# Fitting a minibinder to a discoidin domain-containing protein

How does a helix grip a surface of strands and loops, where small hydrophobic side chains lie among charges and exposed backbone? Covering the greasy parts pays, but any polar group buried along the way needs a new partner. That is the problem posed by this site on a discoidin domain-containing protein from Actinomycetes.

The target, possibly one domain of that protein: MAPAGWTASTSTTGTAADAVDDDASTRFSSGAAQAPGQYLQVDLGKKGRADRVVFDTGSSTGDYPRGYTASVSTDGTHWTDVVTDAPGAGQFTTVDLPHRQVRYVRLTLTASAGNWWSVADVRACTDPR

The starting 63-residue minibinder: QFRAMTKEEFLEELEDVLGKYAKPEFVEINLRFAQEAVKDKSPEERAAIYELLRKGYEEKAKQ

All structures and shifts in binding here are predictions, not measurements. Each trial applies script-chosen changes to the running best, initially the starting design. Changed residues always belong to the binder.

## Trial 1: tyrosine in place of Phe26, serine in place of Phe33

Predicted binding by this variant far surpasses that of the starting design. On helix 2, Tyr26 keeps the old contact with target Thr84 but drops Asp85. Phe33 lay against target Val82, Val83 and Val95, whereas serine only grazes the surface. Binder Ala37 now meets target Thr94, and binder Leu53 meets target Pro87. Less bulk may let the helices settle, though neither change is tested alone. Both carry forward.

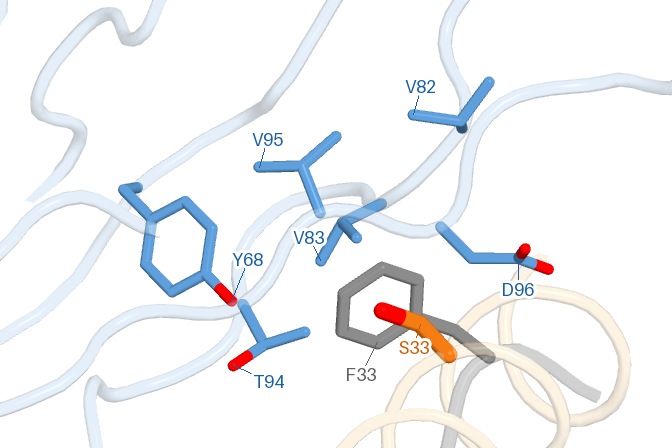
Serine (orange) in place of Phe33 (gray), with target residues including Val82, Val83 and Asp96 in blue. These views use one predicted model apiece and draw its polar contacts as dashes; the text goes by what most predictions agree on, which may be fewer bonds.

## Trial 2: arginine in place of Asp40, alanine in place of Leu52

Per the model, this pair probably lowers affinity sharply. No reliable pose emerges. Arginine would turn the loop's salt bridge with target Arg52 into a repulsion, while alanine shortens a helix 3 side chain that rested on target Ala89.

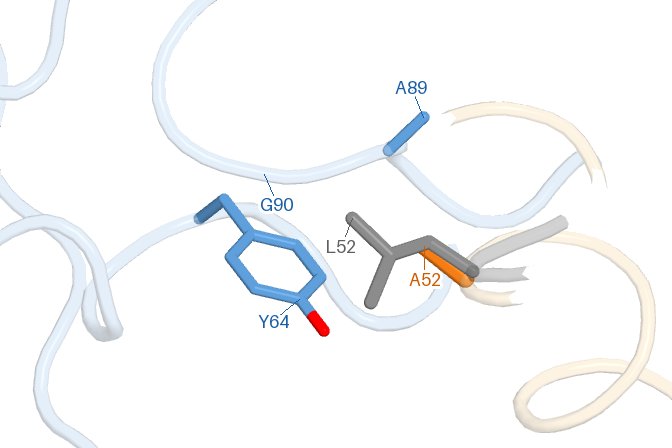
Alanine in place of Leu52, overlaid on the earlier pose near target Tyr64, Ala89 and Gly90.

## Trial 3: glutamine in place of Asp40, tryptophan in place of Lys60

With these changes, the binder ends up binding far worse in the prediction. Its placement is uncertain, but both remove charges that formed salt bridges: Asp40 with target Arg52, and helix 3's Lys60 with target Asp85.

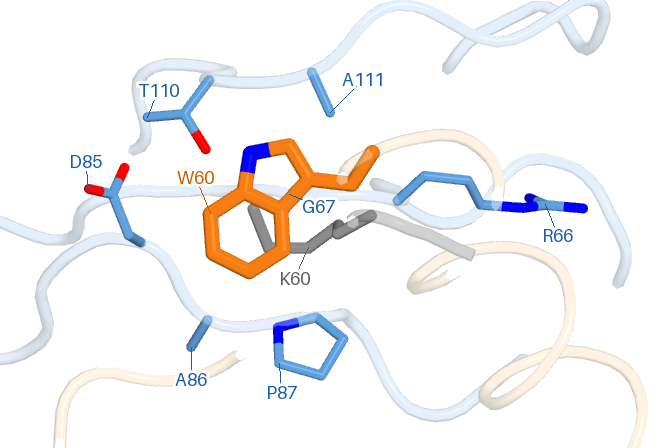
Tryptophan in place of Lys60, with target Arg66, Asp85 and Pro87.

## Trial 4: glutamate in place of Asn30, alanine in place of Leu52

The computed verdict on this pair is strongly unfavorable, with no dependable pose. Asn30, on helix 2, hydrogen-bonds to the backbone of target Thr84. Glutamate cannot donate a hydrogen bond as an amide can, though trimming Leu52 beside target Ala89 may also hurt.

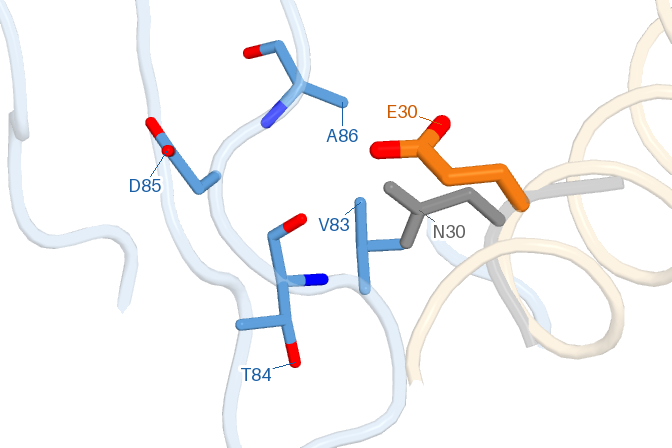
Glutamate in place of Asn30, overlaid on the earlier pose near target Thr84 and Asp85.

## Trial 5: glutamine in place of Ile29, asparagine in place of Ala37

Modelled binding by this variant trails far behind the running best. Helix 2 trades packing on target Val83 and Thr94 for backbone hydrogen bonds: Gln29 to target Thr94, and Asn37 to target Ala89, Gln91 and Phe92. The binder shifts and its Asn30 loses the bond to target Thr84, so the new bonds apparently fail to repay what they displace.

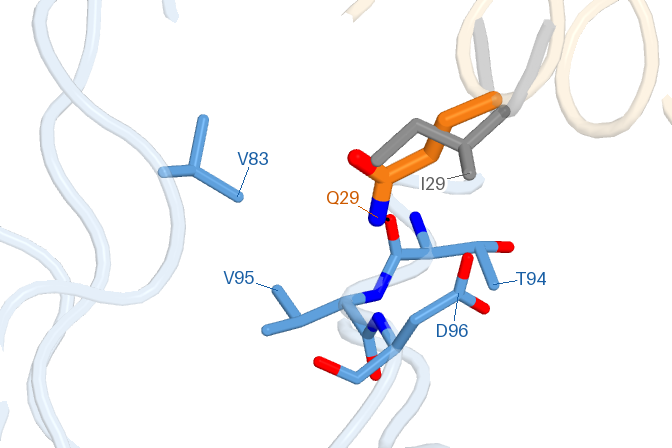
Glutamine in place of Ile29 near target Val83 and Thr94, with the old binder overlaid on the new pose.

## Trial 6: valine in place of Ile49, asparagine in place of Gln63

The model suggests these changes lower affinity. Position 49, on helix 3, only brushes target Ala89 either way. At the binder's tail, asparagine seems too short to keep Gln63's hydrogen bond to the backbone of target Ser112. Binder Lys60 also loses contact with target Arg66.

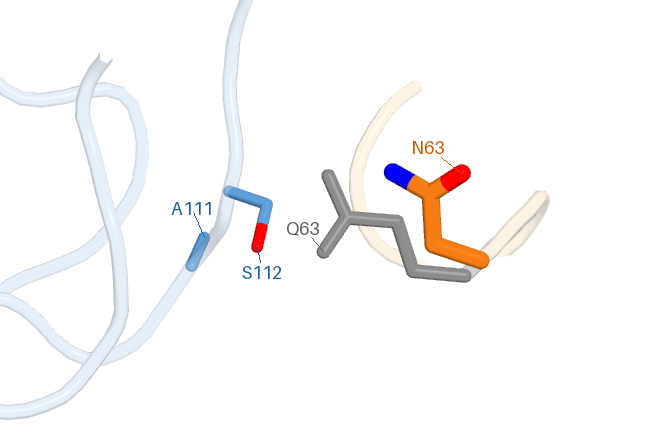
Asparagine in place of Gln63, with target Ala111 and Ser112.

## Trial 7: glutamine in place of Asp40, phenylalanine in place of Gly56

Here the binder is predicted to end up binding far worse, and cannot be placed with confidence. Glutamine forfeits the charge pairing with target Arg52, and a ring on helix 3 may crowd target Pro87, which glycine only skimmed.

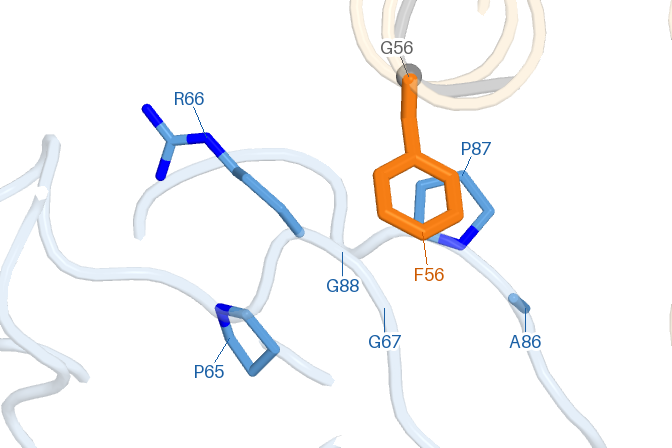
Phenylalanine in place of Gly56, overlaid on the earlier pose near target Arg66 and Pro87.

## Trial 8: alanine in place of Glu36, tyrosine in place of Leu53

For this pair, the predicted verdict is strongly favorable. Glu36, on helix 2, pressed its negative charge against target Asp96. Alanine hardly reaches that residue, and binder Arg32 now lies against it. On helix 3, Tyr53 keeps leucine's contact with target Ala89 but not Pro87. Relief of repulsion is a plausible reason, although tyrosine may contribute. Both changes carry forward.

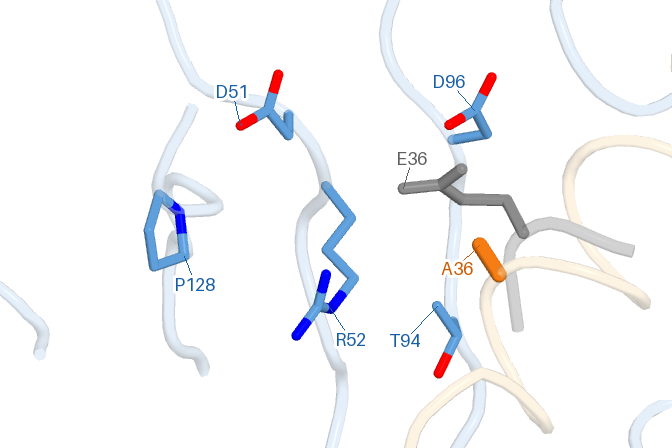
Alanine in place of Glu36, with target Arg52, Thr94 and Asp96.

## Trial 9: leucine in place of Tyr53, histidine in place of Lys60

Predicted binding falls far short of the new running best. Leucine regains target Pro87, but histidine gives up lysine's salt bridge to target Asp85 and the surrounding packing. Helix 2 loses contacts too, including a hydrogen bond that Ser33 makes to the backbone of target Asp96 in the running best.

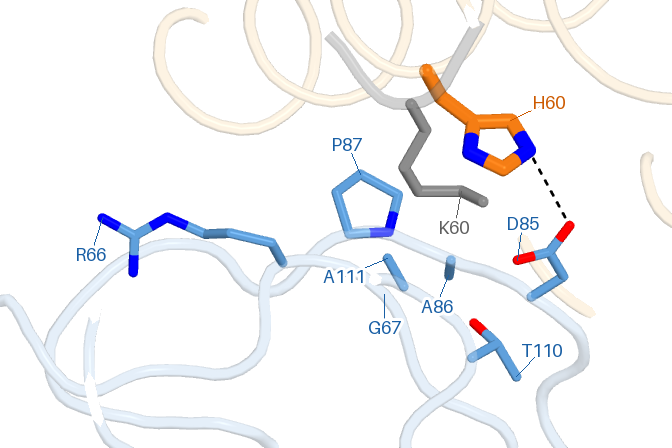
Histidine in place of Lys60, with target Arg66, Asp85 and Pro87.

## Trial 10: leucine in place of Ile29, arginine in place of Lys60

Per the model, these changes probably leave affinity about the same. Leu29 keeps target Val82 but loses Val83. Arg60 preserves the salt bridge to target Asp85 and exchanges lysine's packing for contact with Ala111 and a hydrogen bond to the Thr110 backbone, while binder Gln63 releases target Ser112. Gains and losses seem to cancel, and the running best stays.

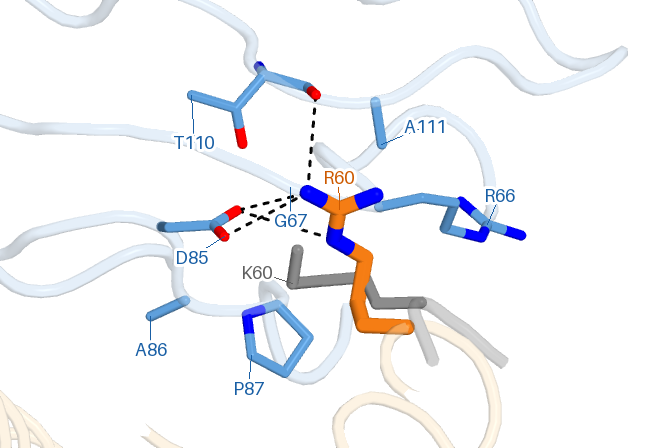
Arginine in place of Lys60, with target Asp85, Thr110 and Ala111.

## Trial 11: phenylalanine in place of Ser33, arginine in place of Gln35

With this pair, computed binding ends up far worse and the pose is unresolved. Gln35, on helix 2, had no stable target contact, so suspicion falls on the restored ring, which adds bulk and lacks serine's hydroxyl for bonding to target Asp96.

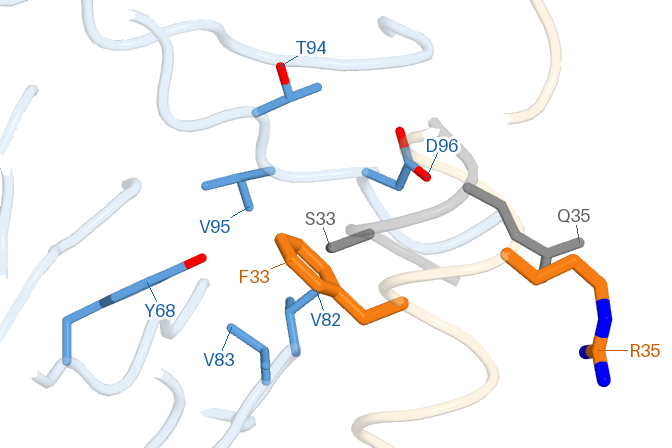
Phenylalanine in place of Ser33 and arginine in place of Gln35, with target Val83, Val95 and Asp96.

## Trial 12: valine in place of Asn30, threonine in place of Ala37

The modelled verdict here is strongly unfavorable, without a trustworthy pose. Valine cannot make asparagine's hydrogen bond to target Thr84, and threonine adds bulk where alanine met target Thr94. Both are also beta-branched, a shape that helices tend to disfavor.

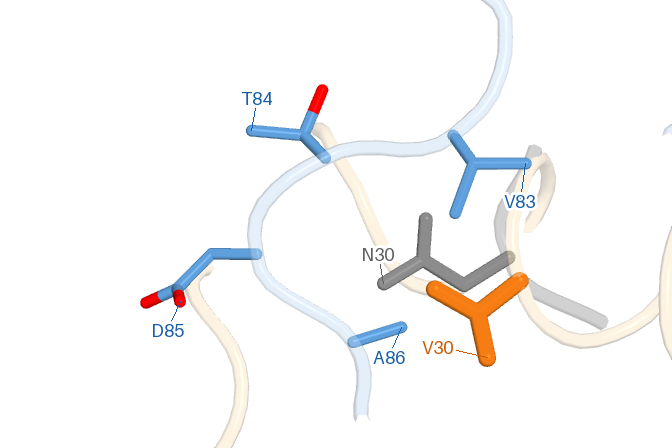
Valine in place of Asn30, overlaid on the earlier pose near target Val83 and Thr84.

## Trial 13: glycine in place of Ser33, glutamate in place of Lys60

This variant's predicted binding lags far behind the running best. The binder docks differently: position 33 leaves target Asp96 for the fringe of Thr12 and Thr13, while Glu60 meets target Pro36, Ala111 and Ser112. Reversing the charge that faced target Asp85 may drive the move.

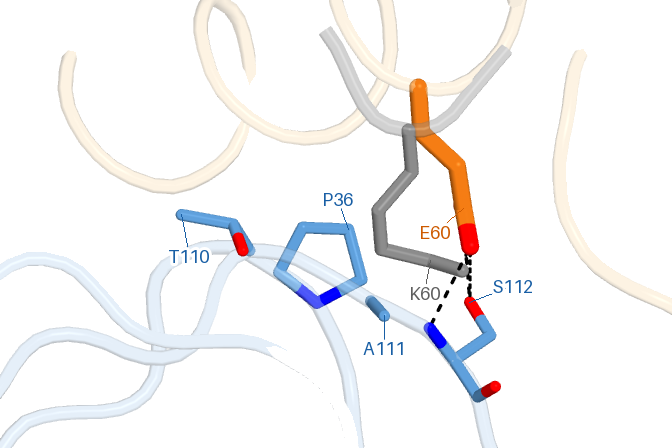
Glutamate in place of Lys60 near target Pro36, Ala111 and Ser112, with the old binder overlaid on the new pose.

## Trial 14: alanine in place of both Gly56 and Gln63

According to the model, the alanines probably weaken affinity greatly. Ala56 gains packing on target Pro87, but Ala63 loses the bond to target Ser112. Binder Ile29 and Arg32 also lose their contacts, a distant effect that the local chemistry does not explain.

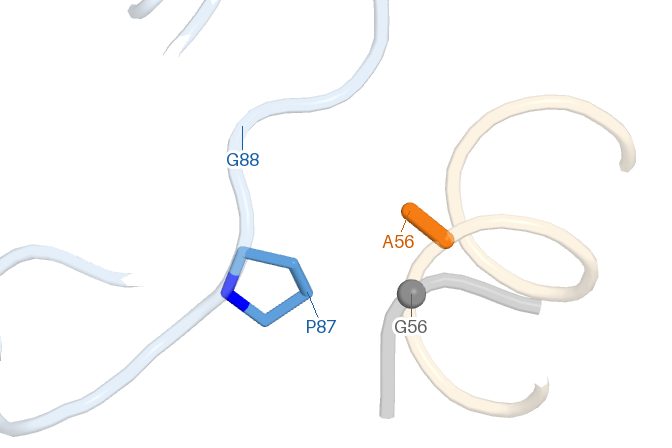
Alanine in place of Gly56, with target Pro87 and Gly88.

## Trial 15: leucine in place of Tyr53, valine in place of Gln63

As for this pair, the binder is expected to bind far worse. Leucine again touches target Pro87 as well as Ala89, but valine has no amide to offer target Ser112, and binder Lys60 slips off target Arg66. Either change could be responsible.

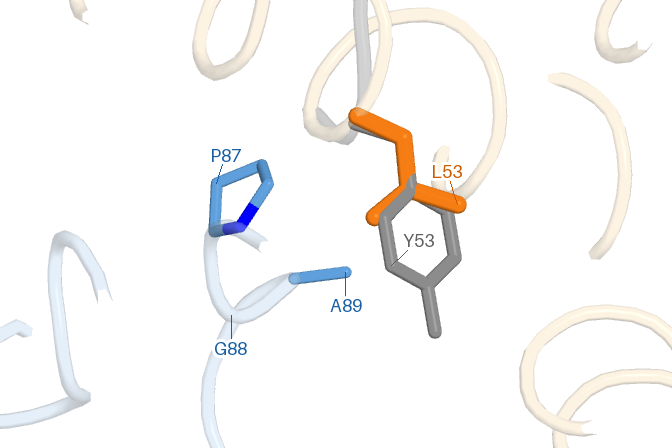
Leucine in place of Tyr53, with target Pro87, Gly88 and Ala89.

## Trial 16: threonine in place of Ala37, methionine in place of Tyr53

Looking at these changes, the predicted verdict is unfavorable. Methionine retains target Ala89, while threonine makes only glancing contact with target Thr94. Binder Ser33 gains target Val83, but it and binder Arg32 both lose target Asp96, suggesting that helix 2 sits less well.

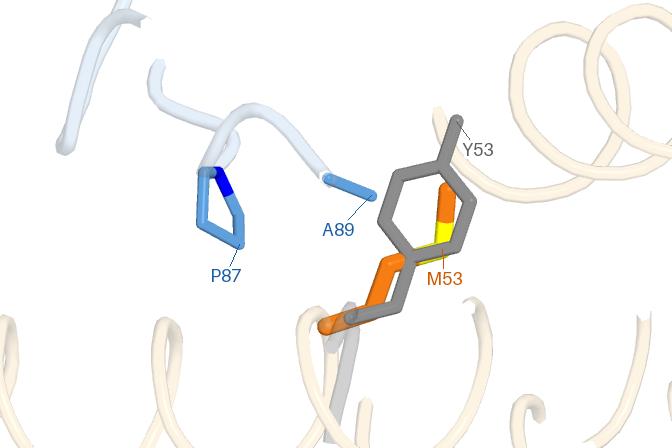
Methionine in place of Tyr53, with target Pro87 and Ala89.

## Trial 17: leucine in place of Asn30, glutamine in place of Ala36

Computed binding trails the running best by a wide margin, and no clear pose is found. Leucine is close to asparagine in size but cannot hydrogen-bond to target Thr84. Glutamine may also crowd the space beside target Asp96.

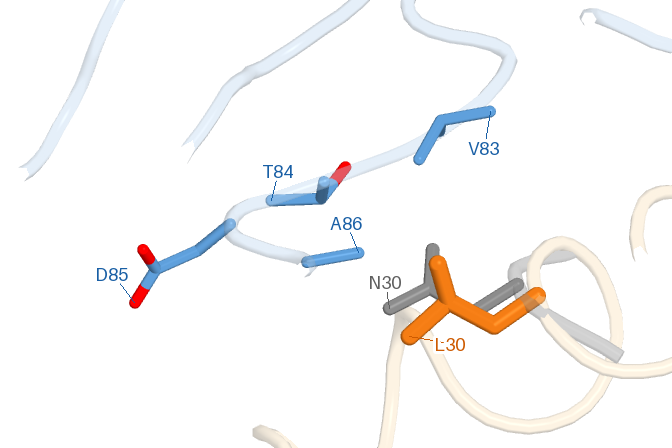
Leucine in place of Asn30, overlaid on the earlier pose near target Thr84 and Asp85.

## Trial 18: proline in place of Ile49, arginine in place of Tyr57

The model indicates that this pair probably cuts affinity steeply, leaving the pose in doubt. Ile49 scarcely meets the target, but proline could disrupt helix 3. Arginine removes the ring that covered target Ala86 and Pro87.

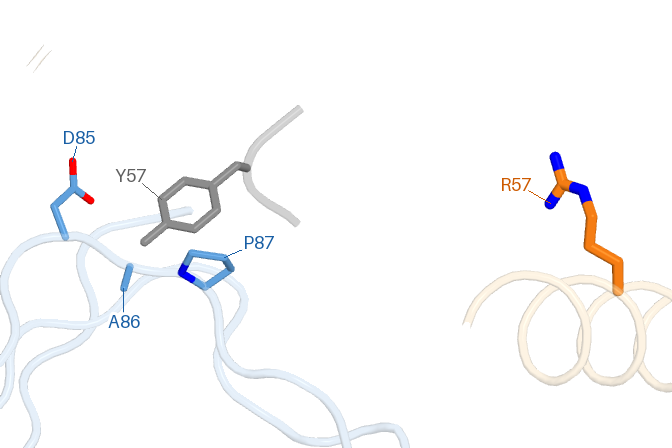
Arginine in place of Tyr57, overlaid on the earlier pose near target Asp85, Ala86 and Pro87.

## The final design: Tyr26, Ser33, Ala36 and Tyr53

The best design overall comes from trial 8 and includes the changes from trial 1. It is predicted to bind far better than the start, through a confidently modelled interface.

Its sequence: QFRAMTKEEFLEELEDVLGKYAKPEYVEINLRSAQAAVKDKSPEERAAIYELYRKGYEEKAKQ

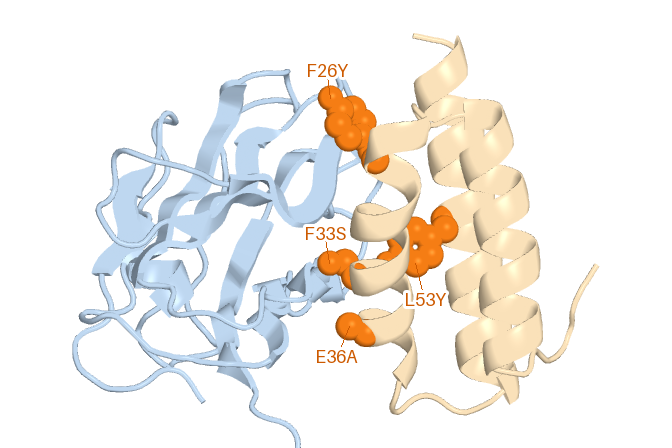
The final complex, with the target pale blue, the binder pale orange and side chains that differ from the start as orange spheres.

## What this target wants

Along binder helix 2, the predictions favor an aliphatic residue at 29 against target Val82 and Val83, with Tyr26 on target Thr84. Binder Asn30 and Ser33 supply hydrogen bonds to the target backbone at Thr84 and Asp96, and alanine suits positions 36 and 37.

On helix 3, they favor Leu52, Tyr53 and Tyr57 covering target Ala86, Pro87 and Ala89. Polar partners complete the interface: an acid at 40 for target Arg52, lysine or arginine at 60 for target Asp85, and glutamine at 63 to reach target Ser112.

The predictions argue against acids at 36 or 60, bulk at 33, 37 or 56, and loss of the amide at 30. Because the changes came in pairs, each single-position preference remains an inference.